# Reading a nanobody interface with PsbQ

An arginine projects from a helix of PsbQ, a cyanobacterial photosystem II protein, placing a positive charge beside a largely hydrophobic surface. What should a nanobody offer such a site? Every structure and binding effect here is a model's prediction, not an experimental finding.

Target: MLRVPGVVADLTTSLTVEEKVAFRRQSIRVMKEQFELATVAAKAQDYAIARDNFFVPGRRIWFMFGGTIKRQSPTLYEPLQSRLNRINTSLGQSRPQQNALMSDLQEVNRLMQQAVTTSDANL

Starting nanobody: QVQLVESGGGLVQAGGSLRLSCAASGYTSSIFYMGWYRQAPGKERELVAGIYIIVGFTYYADSVKGRFTISRDNAKNTVYLQMNSLKPEDTAVYYCAAQGLRSTSLGYWGQGTQVTVSS

In silico complex, binder last:
Amino acid sequence: MLRVPGVVADLTTSLTVEEKVAFRRQSIRVMKEQFELATVAAKAQDYAIARDNFFVPGRRIWFMFGGTIKRQSPTLYEPLQSRLNRINTSLGQSRPQQNALMSDLQEVNRLMQQAVTTSDANL
Amino acid sequence: QVQLVESGGGLVQAGGSLRLSCAASGYTSSIFYMGWYRQAPGKERELVAGIYIIVGFTYYADSVKGRFTISRDNAKNTVYLQMNSLKPEDTAVYYCAAQGLRSTSLGYWGQGTQVTVSS
Repeated sequence: MLRVPGVVADLTTSLTVEEKVAFRRQSIRVMKEQFELATVAAKAQDYAIARDNFFVPGRRIWFMFGGTIKRQSPTLYEPLQSRLNRINTSLGQSRPQQNALMSDLQEVNRLMQQAVTTSDANL
Repeated sequence: QVQLVESGGGLVQAGGSLRLSCAASGYTSSIFYMGWYRQAPGKERELVAGIYIIVGFTYYADSVKGRFTISRDNAKNTVYLQMNSLKPEDTAVYYCAAQGLRSTSLGYWGQGTQVTVSS
């Protein structure tokens, strides 16, 4: 198959199964860590820093691995997706509603502990 | 919106070393992944090494494992490829490429730098 610049879209196609598993596990652990940092920043109402720590894991990493979470733990996926969508909308505003944002972030942090456990336990 | 400039290529004898640099400029906070690719005459462009910036995950093609190292200098928005124990088979044009936060494809490419390894 001829590959052209910009069409090497599956950056993981060169990874072995073991490397794909390692990449997923590390990505989900970093996602949890970044959400924790976003939560600390949001608690201090530092929304610029909260956005800096939320948008990569909440959008890009979730795009890559949300489907795997859905397959491995369907009951975890739906509440995570719902809360991530609300947080994404809230942090996109110039003045987020603090109480709602904190409630959503705290629930994501709780669910992400389970997501890391599930990811680490599976191939 | 993101420009990539490679440097550090040249002619080197087999067994030697080179260090390639890829300097990113423009809207660099949007970069999620940077990687090195190479294309020898008559061959397809292939992955050499890559780094996922936020995740901190690196990977290498089997043909370069143990000989090449990808690294990043956050302060300079620069990714490096240290190439040791070079072989004539490493002769190629080396390209830096990047993927932004919102794309699943490599949208940004440098112009390439020639590496020639003589026996």

Numbering runs sequentially along each chain. Swaps are always in the nanobody, and each trial builds on, and is compared with, the best design so far.

## 1. Positions 54 and 99

Ile54 in CDR2 touches target Val56, while Gln99 in CDR3 touches target Leu11 and hydrogen-bonds to that arginine, Arg60. What does p.Ile54Leu/p.Gln99Glu do?

Result: Predicted affinity is essentially unchanged, so the starting design stays. In a shifted pose, Leu54 adds target Val30 and Gln34, but Glu99 meets target Val8 without pairing with Arg60. Gains and losses may cancel.

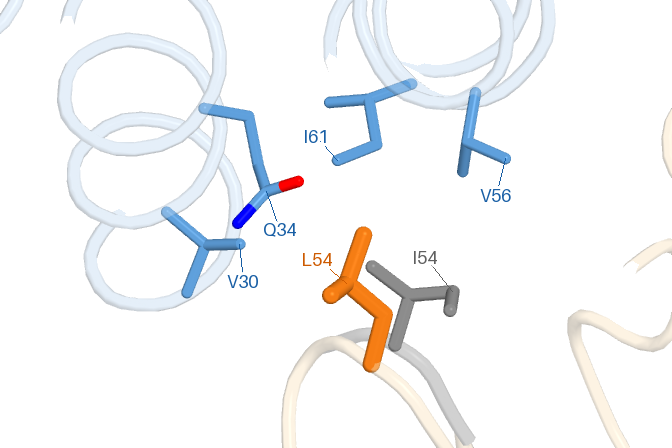
Close-up of p.Ile54Leu by target Val30, Gln34 and Val56, with the old side chain gray, the new orange and the target blue. Each close-up shows one of several predicted models, with close polar atoms joined by dashes; the description keeps to bonds found in a majority of the models.

## 2. Positions 32 and 55

Phe32 in CDR1 lies against target Val56, Arg60, Ile61 and Met64. Val55 in CDR2 contacts target Phe23, Gln26 and Ser27. How does p.Phe32Ile/p.Val55Leu fare?

Result: The predicted loss is large. No reliable pose emerges, so we can only guess that these spots demand particular shapes.

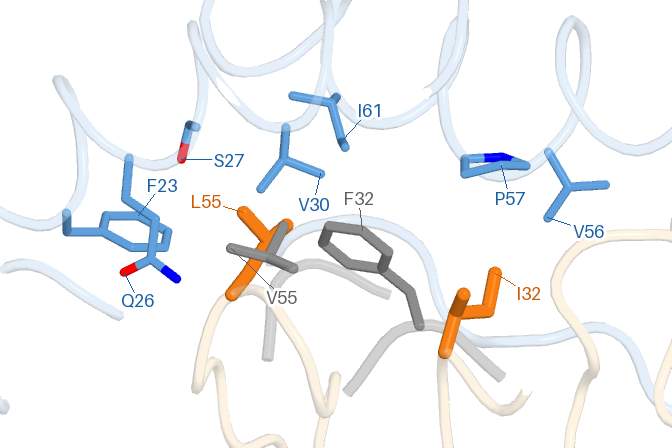
The swaps p.Phe32Ile/p.Val55Leu near target Phe23, Gln26 and Ile61.

## 3. Positions 56 and 104

Gly56 in CDR2 has no lasting contact, and Thr104 in CDR3 touches target Phe63. What follows from p.Gly56Arg/p.Thr104Tyr?

Result: The predicted effect is positive, and both swaps carry forward. Arg56 forms a salt bridge with target Glu33, while Tyr104 spans target Arg60 and Phe63. Either longer reach could explain the gain.

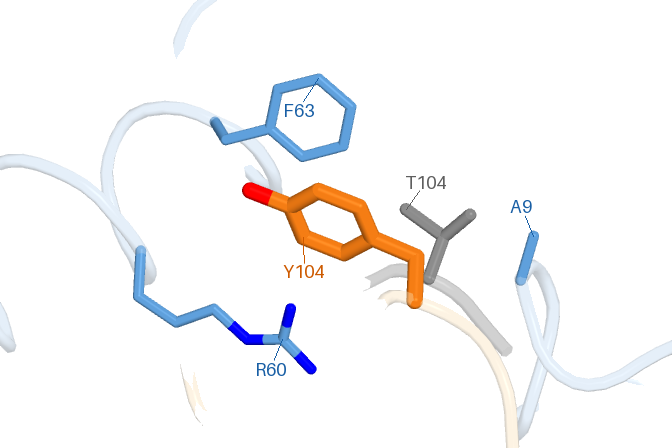
The swap p.Thr104Tyr beside target Arg60 and Phe63.

## 4. Positions 32, 52 and 100

Phe32 rests on target Arg60, Ile61 and Met64, Tyr52 in CDR2 meets target Leu11 and Phe23, and Gly100 grazes target Arg60. What about p.Phe32Ser/p.Tyr52Leu/p.Gly100Asp?

Result: Predicted affinity is much lower. The pose moves, Ser32 and Asp100 find no stable partner, and Leu52 touches target Val7 and Phe23. Losing the broad Phe32 ring is a plausible cause.

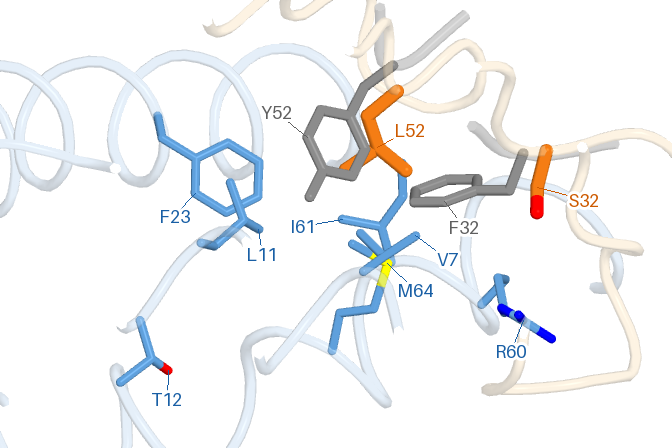
The swaps p.Phe32Ser/p.Tyr52Leu near target Phe23, Ile61 and Met64.

## 5. Positions 99 and 103

In CDR3, Gln99 and the backbone of Ser103 hydrogen-bond to target Arg60. Where does p.Gln99Ala/p.Ser103Thr lead?

Result: It brings a large predicted loss, with no trustworthy pose to inspect. Alanine's side chain cannot hydrogen-bond, which may matter, but threonine's extra bulk could also contribute.

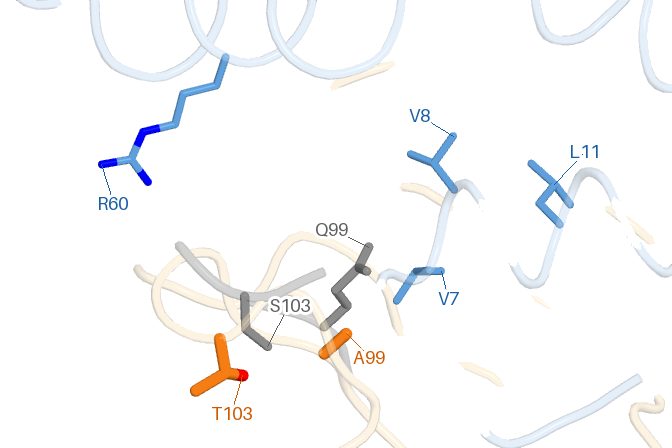
The swaps p.Gln99Ala/p.Ser103Thr near target Leu11 and Arg60.

## 6. Positions 33, 52 and 101

Tyr33 in CDR1 touches target Leu11, Tyr52 touches target Leu11 and Phe23, and Leu101 in CDR3 touches target Val56. What comes of p.Tyr33Val/p.Tyr52Phe/p.Leu101Ile?

Result: This is a predicted gain, and all three swaps are kept. In a new pose, Val33 meets target Val7 and Val8, Phe52 adds target Val8, and Ile101 adds target Phe55 and a backbone hydrogen bond to Arg60. Framework Tyr37 and Leu47 reach target Asp10, although Gln99 and Ser103 release target Arg60. Trimming the tyrosines may let the hydrophobic faces settle together.

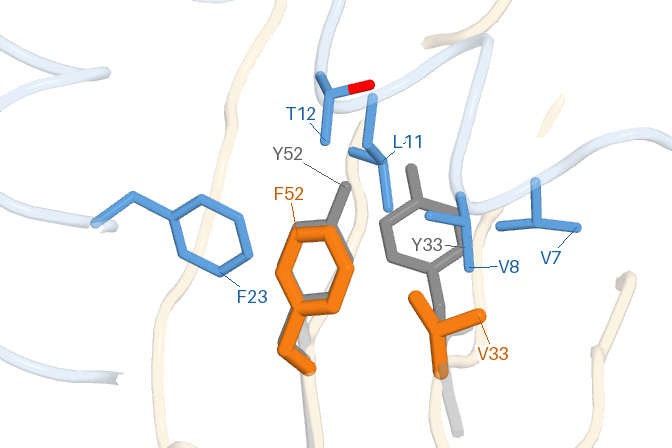
The swaps p.Tyr33Val/p.Tyr52Phe near target Val7, Val8 and Phe23.

## 7. Positions 99 and 102

Gln99 now hydrogen-bonds to the backbone of target Val7 and Val8. Arg102 sits near the like-charged target Arg59, its backbone bonded to target Arg60. What is the effect of p.Gln99Ile/p.Arg102Tyr?

Result: The predicted effect is strongly negative. Ile99 still touches target Val7, and Tyr102 only brushes target Phe55 and Arg59. The lost hydrogen bonds probably outweigh any relief from repulsion.

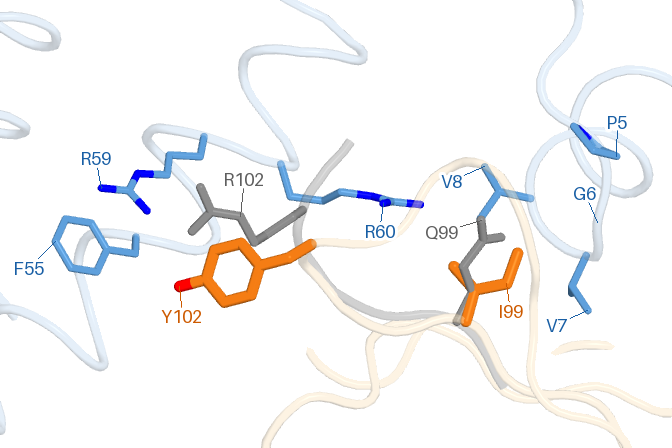
The swaps p.Gln99Ile/p.Arg102Tyr near target Val7, Arg59 and Arg60.

## 8. Positions 52 and 107

Phe52 contacts target Val8, Leu11 and Phe23, while Gly107 in CDR3 skims target Val4 and Pro5. What does p.Phe52Leu/p.Gly107Asn change?

Result: Predicted affinity holds about level, and neither swap is adopted. Leu52 loses target Val8, but Asn107 hydrogen-bonds to the backbone of target Val7, perhaps compensating.

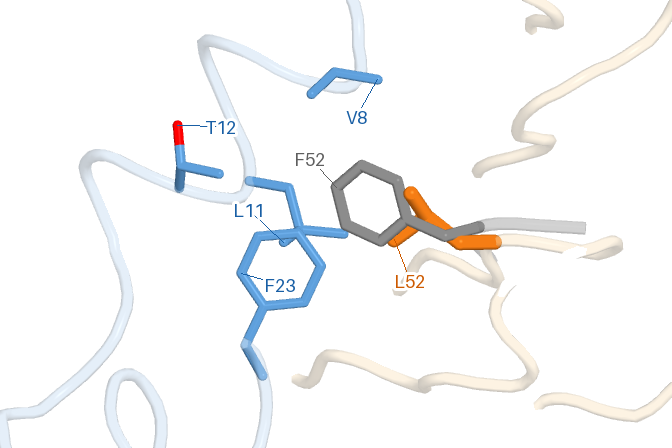
The swap p.Phe52Leu by target Val8, Leu11 and Phe23.

## 9. Positions 33 and 98

Val33 nestles against target Val7 and Val8, and Ala98 in CDR3 lightly touches target Val7. How does p.Val33Gln/p.Ala98Asp compare?

Result: Predicted affinity is lower. The pose shifts, Gln33 only grazes target Leu11, and Asp98 has no steady partner. These polar groups seem poorly matched to the target's valines.

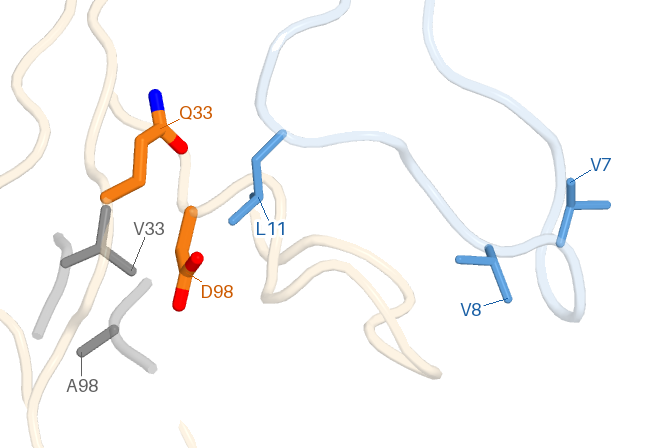
The swaps p.Val33Gln/p.Ala98Asp near target Val7, Val8 and Leu11.

## 10. Positions 99 and 101

Gln99 bonds to the backbone of target Val7 and Val8. Ile101 touches target Phe55 and Val56 and bonds to Arg60 through its backbone. What happens with p.Gln99Glu/p.Ile101Gln?

Result: A predicted gain makes this the best design so far. Glu99 keeps the hydrogen bonds and adds a salt bridge to target Arg60, while Gln101 retains only target Val56. The bridge is the likelier cause. Glutamate formed none in trial 1, so its value probably depends on the pose.

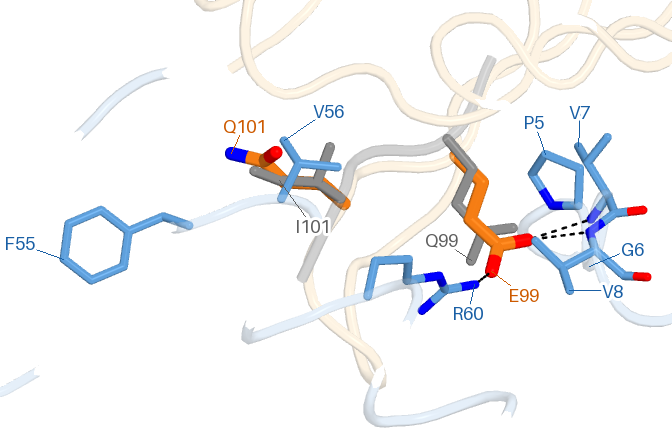
The swaps p.Gln99Glu/p.Ile101Gln near target Val7, Val56 and Arg60.

## 11. Positions 35, 56 and 59

Gly35 grazes target Val7, Arg56 pairs with target Glu33, and Tyr59 in CDR2 covers target Leu11, Ser14 and Leu15. What does p.Gly35Trp/p.Arg56Tyr/p.Tyr59Thr bring?

Result: The predicted loss is large. The pose moves and the Glu33 bridge disappears. Trp35 finds no lasting contact, and Tyr56 and Thr59 scarcely reach the target. Any of these could contribute.

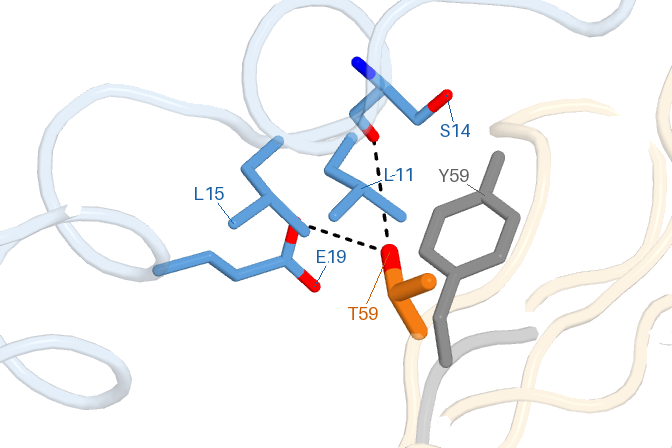
The swap p.Tyr59Thr beside target Leu11, Ser14 and Leu15.

## 12. Positions 33 and 98

Val33 still contacts target Val7 and Val8, with Ala98 brushing target Pro5 and Val7. What about p.Val33Ala/p.Ala98Gln?

Result: The predicted effect is roughly neutral, and the swaps are set aside. Both new residues make only glancing contact, but Phe52 gains target Thr12 and framework Trp109 gains target Val4. Position 33 apparently tolerates a smaller nonpolar group.

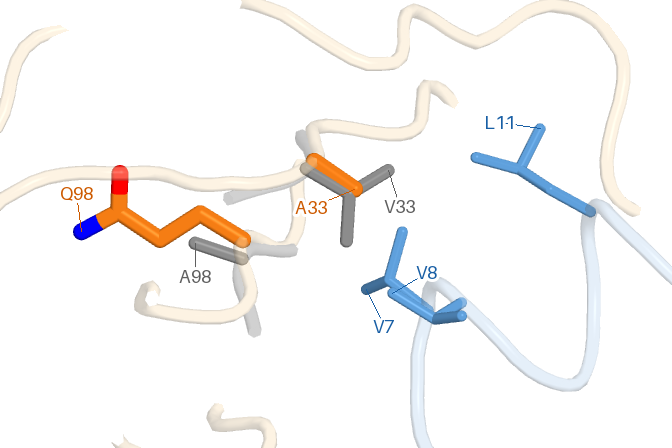
The swaps p.Val33Ala/p.Ala98Gln near target Val7, Val8 and Leu11.

## 13. Positions 99 and 101

Glu99 links the target's Val7 and Val8 backbone with Arg60, and Gln101 touches target Val56. How does p.Glu99Gln/p.Gln101Leu fare?

Result: The predicted effect is negative. Gln99 preserves the hydrogen bonds but not the salt bridge. Leu101 adds contact with target Arg60, which seemingly cannot replace the charge pairing.

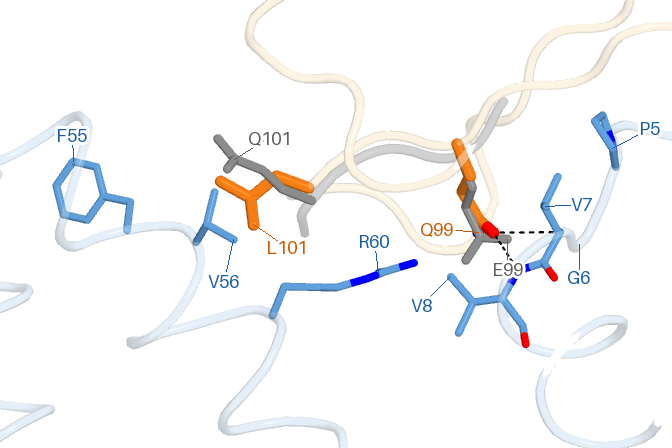
The swaps p.Glu99Gln/p.Gln101Leu near target Val8, Val56 and Arg60.

## 14. Positions 99 and 101

Start again from Glu99, paired with target Arg60, and Gln101 on target Val56. What follows from p.Glu99Arg/p.Gln101Asn?

Result: Predicted affinity is far lower. Asn101 keeps target Val56, but Arg99 forfeits the hydrogen bonds and puts positive charge near target Arg60. Both effects likely hurt.

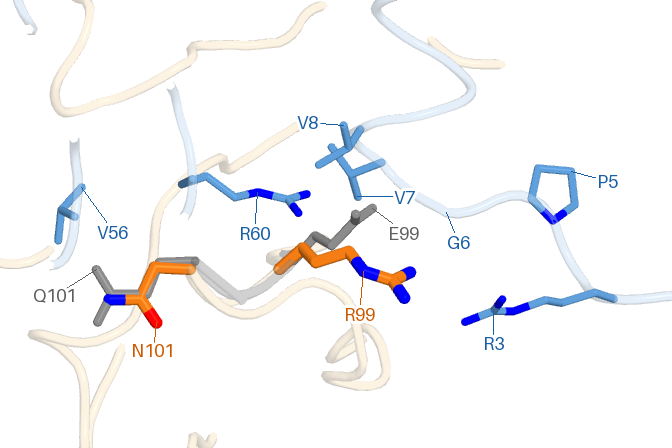
The swaps p.Glu99Arg/p.Gln101Asn near target Val8, Val56 and Arg60.

## 15. Positions 52 and 56

Phe52 sits against target Val8, Leu11 and Phe23, and Arg56 bridges to target Glu33. What does p.Phe52Tyr/p.Arg56Trp do?

Result: The outcome is a predicted loss. Tyr52 lets go of target Val8, and Trp56 has no stable contact. As in trial 11, the missing salt bridge is a suspect, though never tested alone.

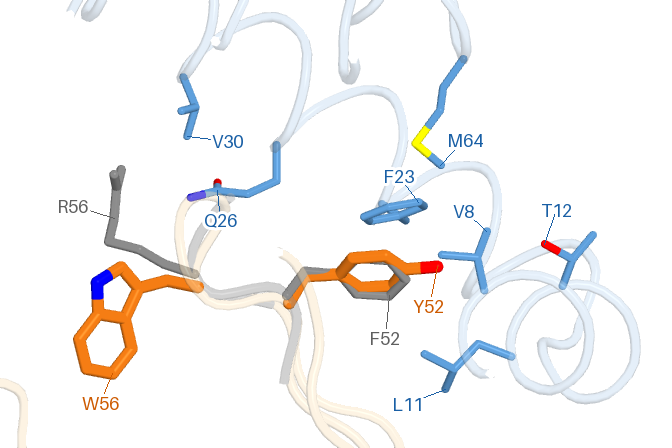
The swaps p.Phe52Tyr/p.Arg56Trp near target Val8, Phe23 and Val30.

## 16. Positions 55 and 57

Val55 contacts target Phe23, Gln26, Ser27 and Ile61, its backbone bonded to Gln26. Phe57 covers target Leu15, Ala22 and Phe23. Where does p.Val55Ser/p.Phe57Leu lead?

Result: The predicted effect is strongly negative. Ser55 makes only faint contact, Leu57 keeps just target Phe23, and Arg56 loses target Glu33. Smaller side chains probably loosen this stretch of CDR2.

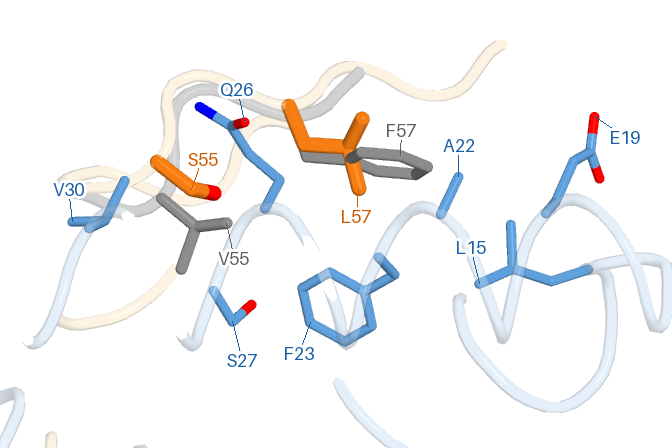
The swaps p.Val55Ser/p.Phe57Leu near target Leu15, Phe23 and Gln26.

## What does PsbQ want from a binder?

The best design overall comes from trial 10, with a confidently modelled interface and predicted affinity far above the start. It carries p.Tyr33Val/p.Tyr52Phe/p.Gly56Arg/p.Gln99Glu/p.Leu101Gln/p.Thr104Tyr.

Final nanobody: QVQLVESGGGLVQAGGSLRLSCAASGYTSSIFVMGWYRQAPGKERELVAGIFIIVRFTYYADSVKGRFTISRDNAKNTVYLQMNSLKPEDTAVYYCAAEGQRSYSLGYWGQGTQVTVSS

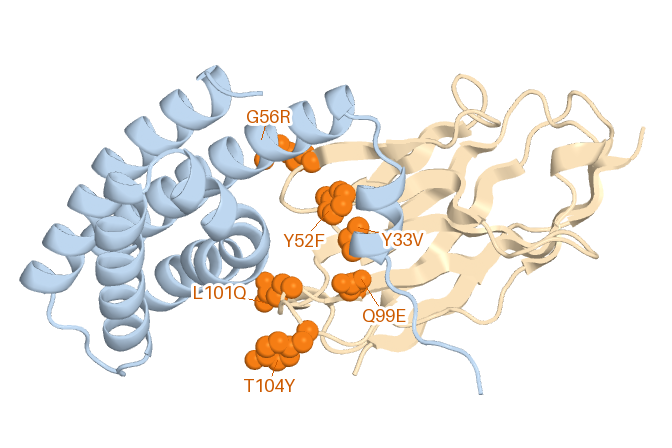
The final complex, with the target pale blue, the nanobody pale orange and side chains that differ from the start as orange spheres.

Because swaps came in groups, individual roles remain inferences. The predictions favor nanobody Glu99, which joins the backbone of target Val7 and Val8 to Arg60, and nanobody Arg56 opposite target Glu33. Framework Lys65 and Tyr37 add polar links to target Glu19 and Asp10, respectively.

They also favor hydrophobic cover from the nanobody: Phe32 over target Ile61 and Met64, a small nonpolar residue at 33 by target Val7 and Val8, and Phe52, Val55 and Phe57 around target Phe23, with Tyr59 along target Leu11 and Leu15.

The predictions argue against a nonpolar or positive side chain at nanobody position 99, aromatics in place of Arg56, shrinking Phe32, Val55 or Phe57, and combining glutamine at 33 with aspartate at 98.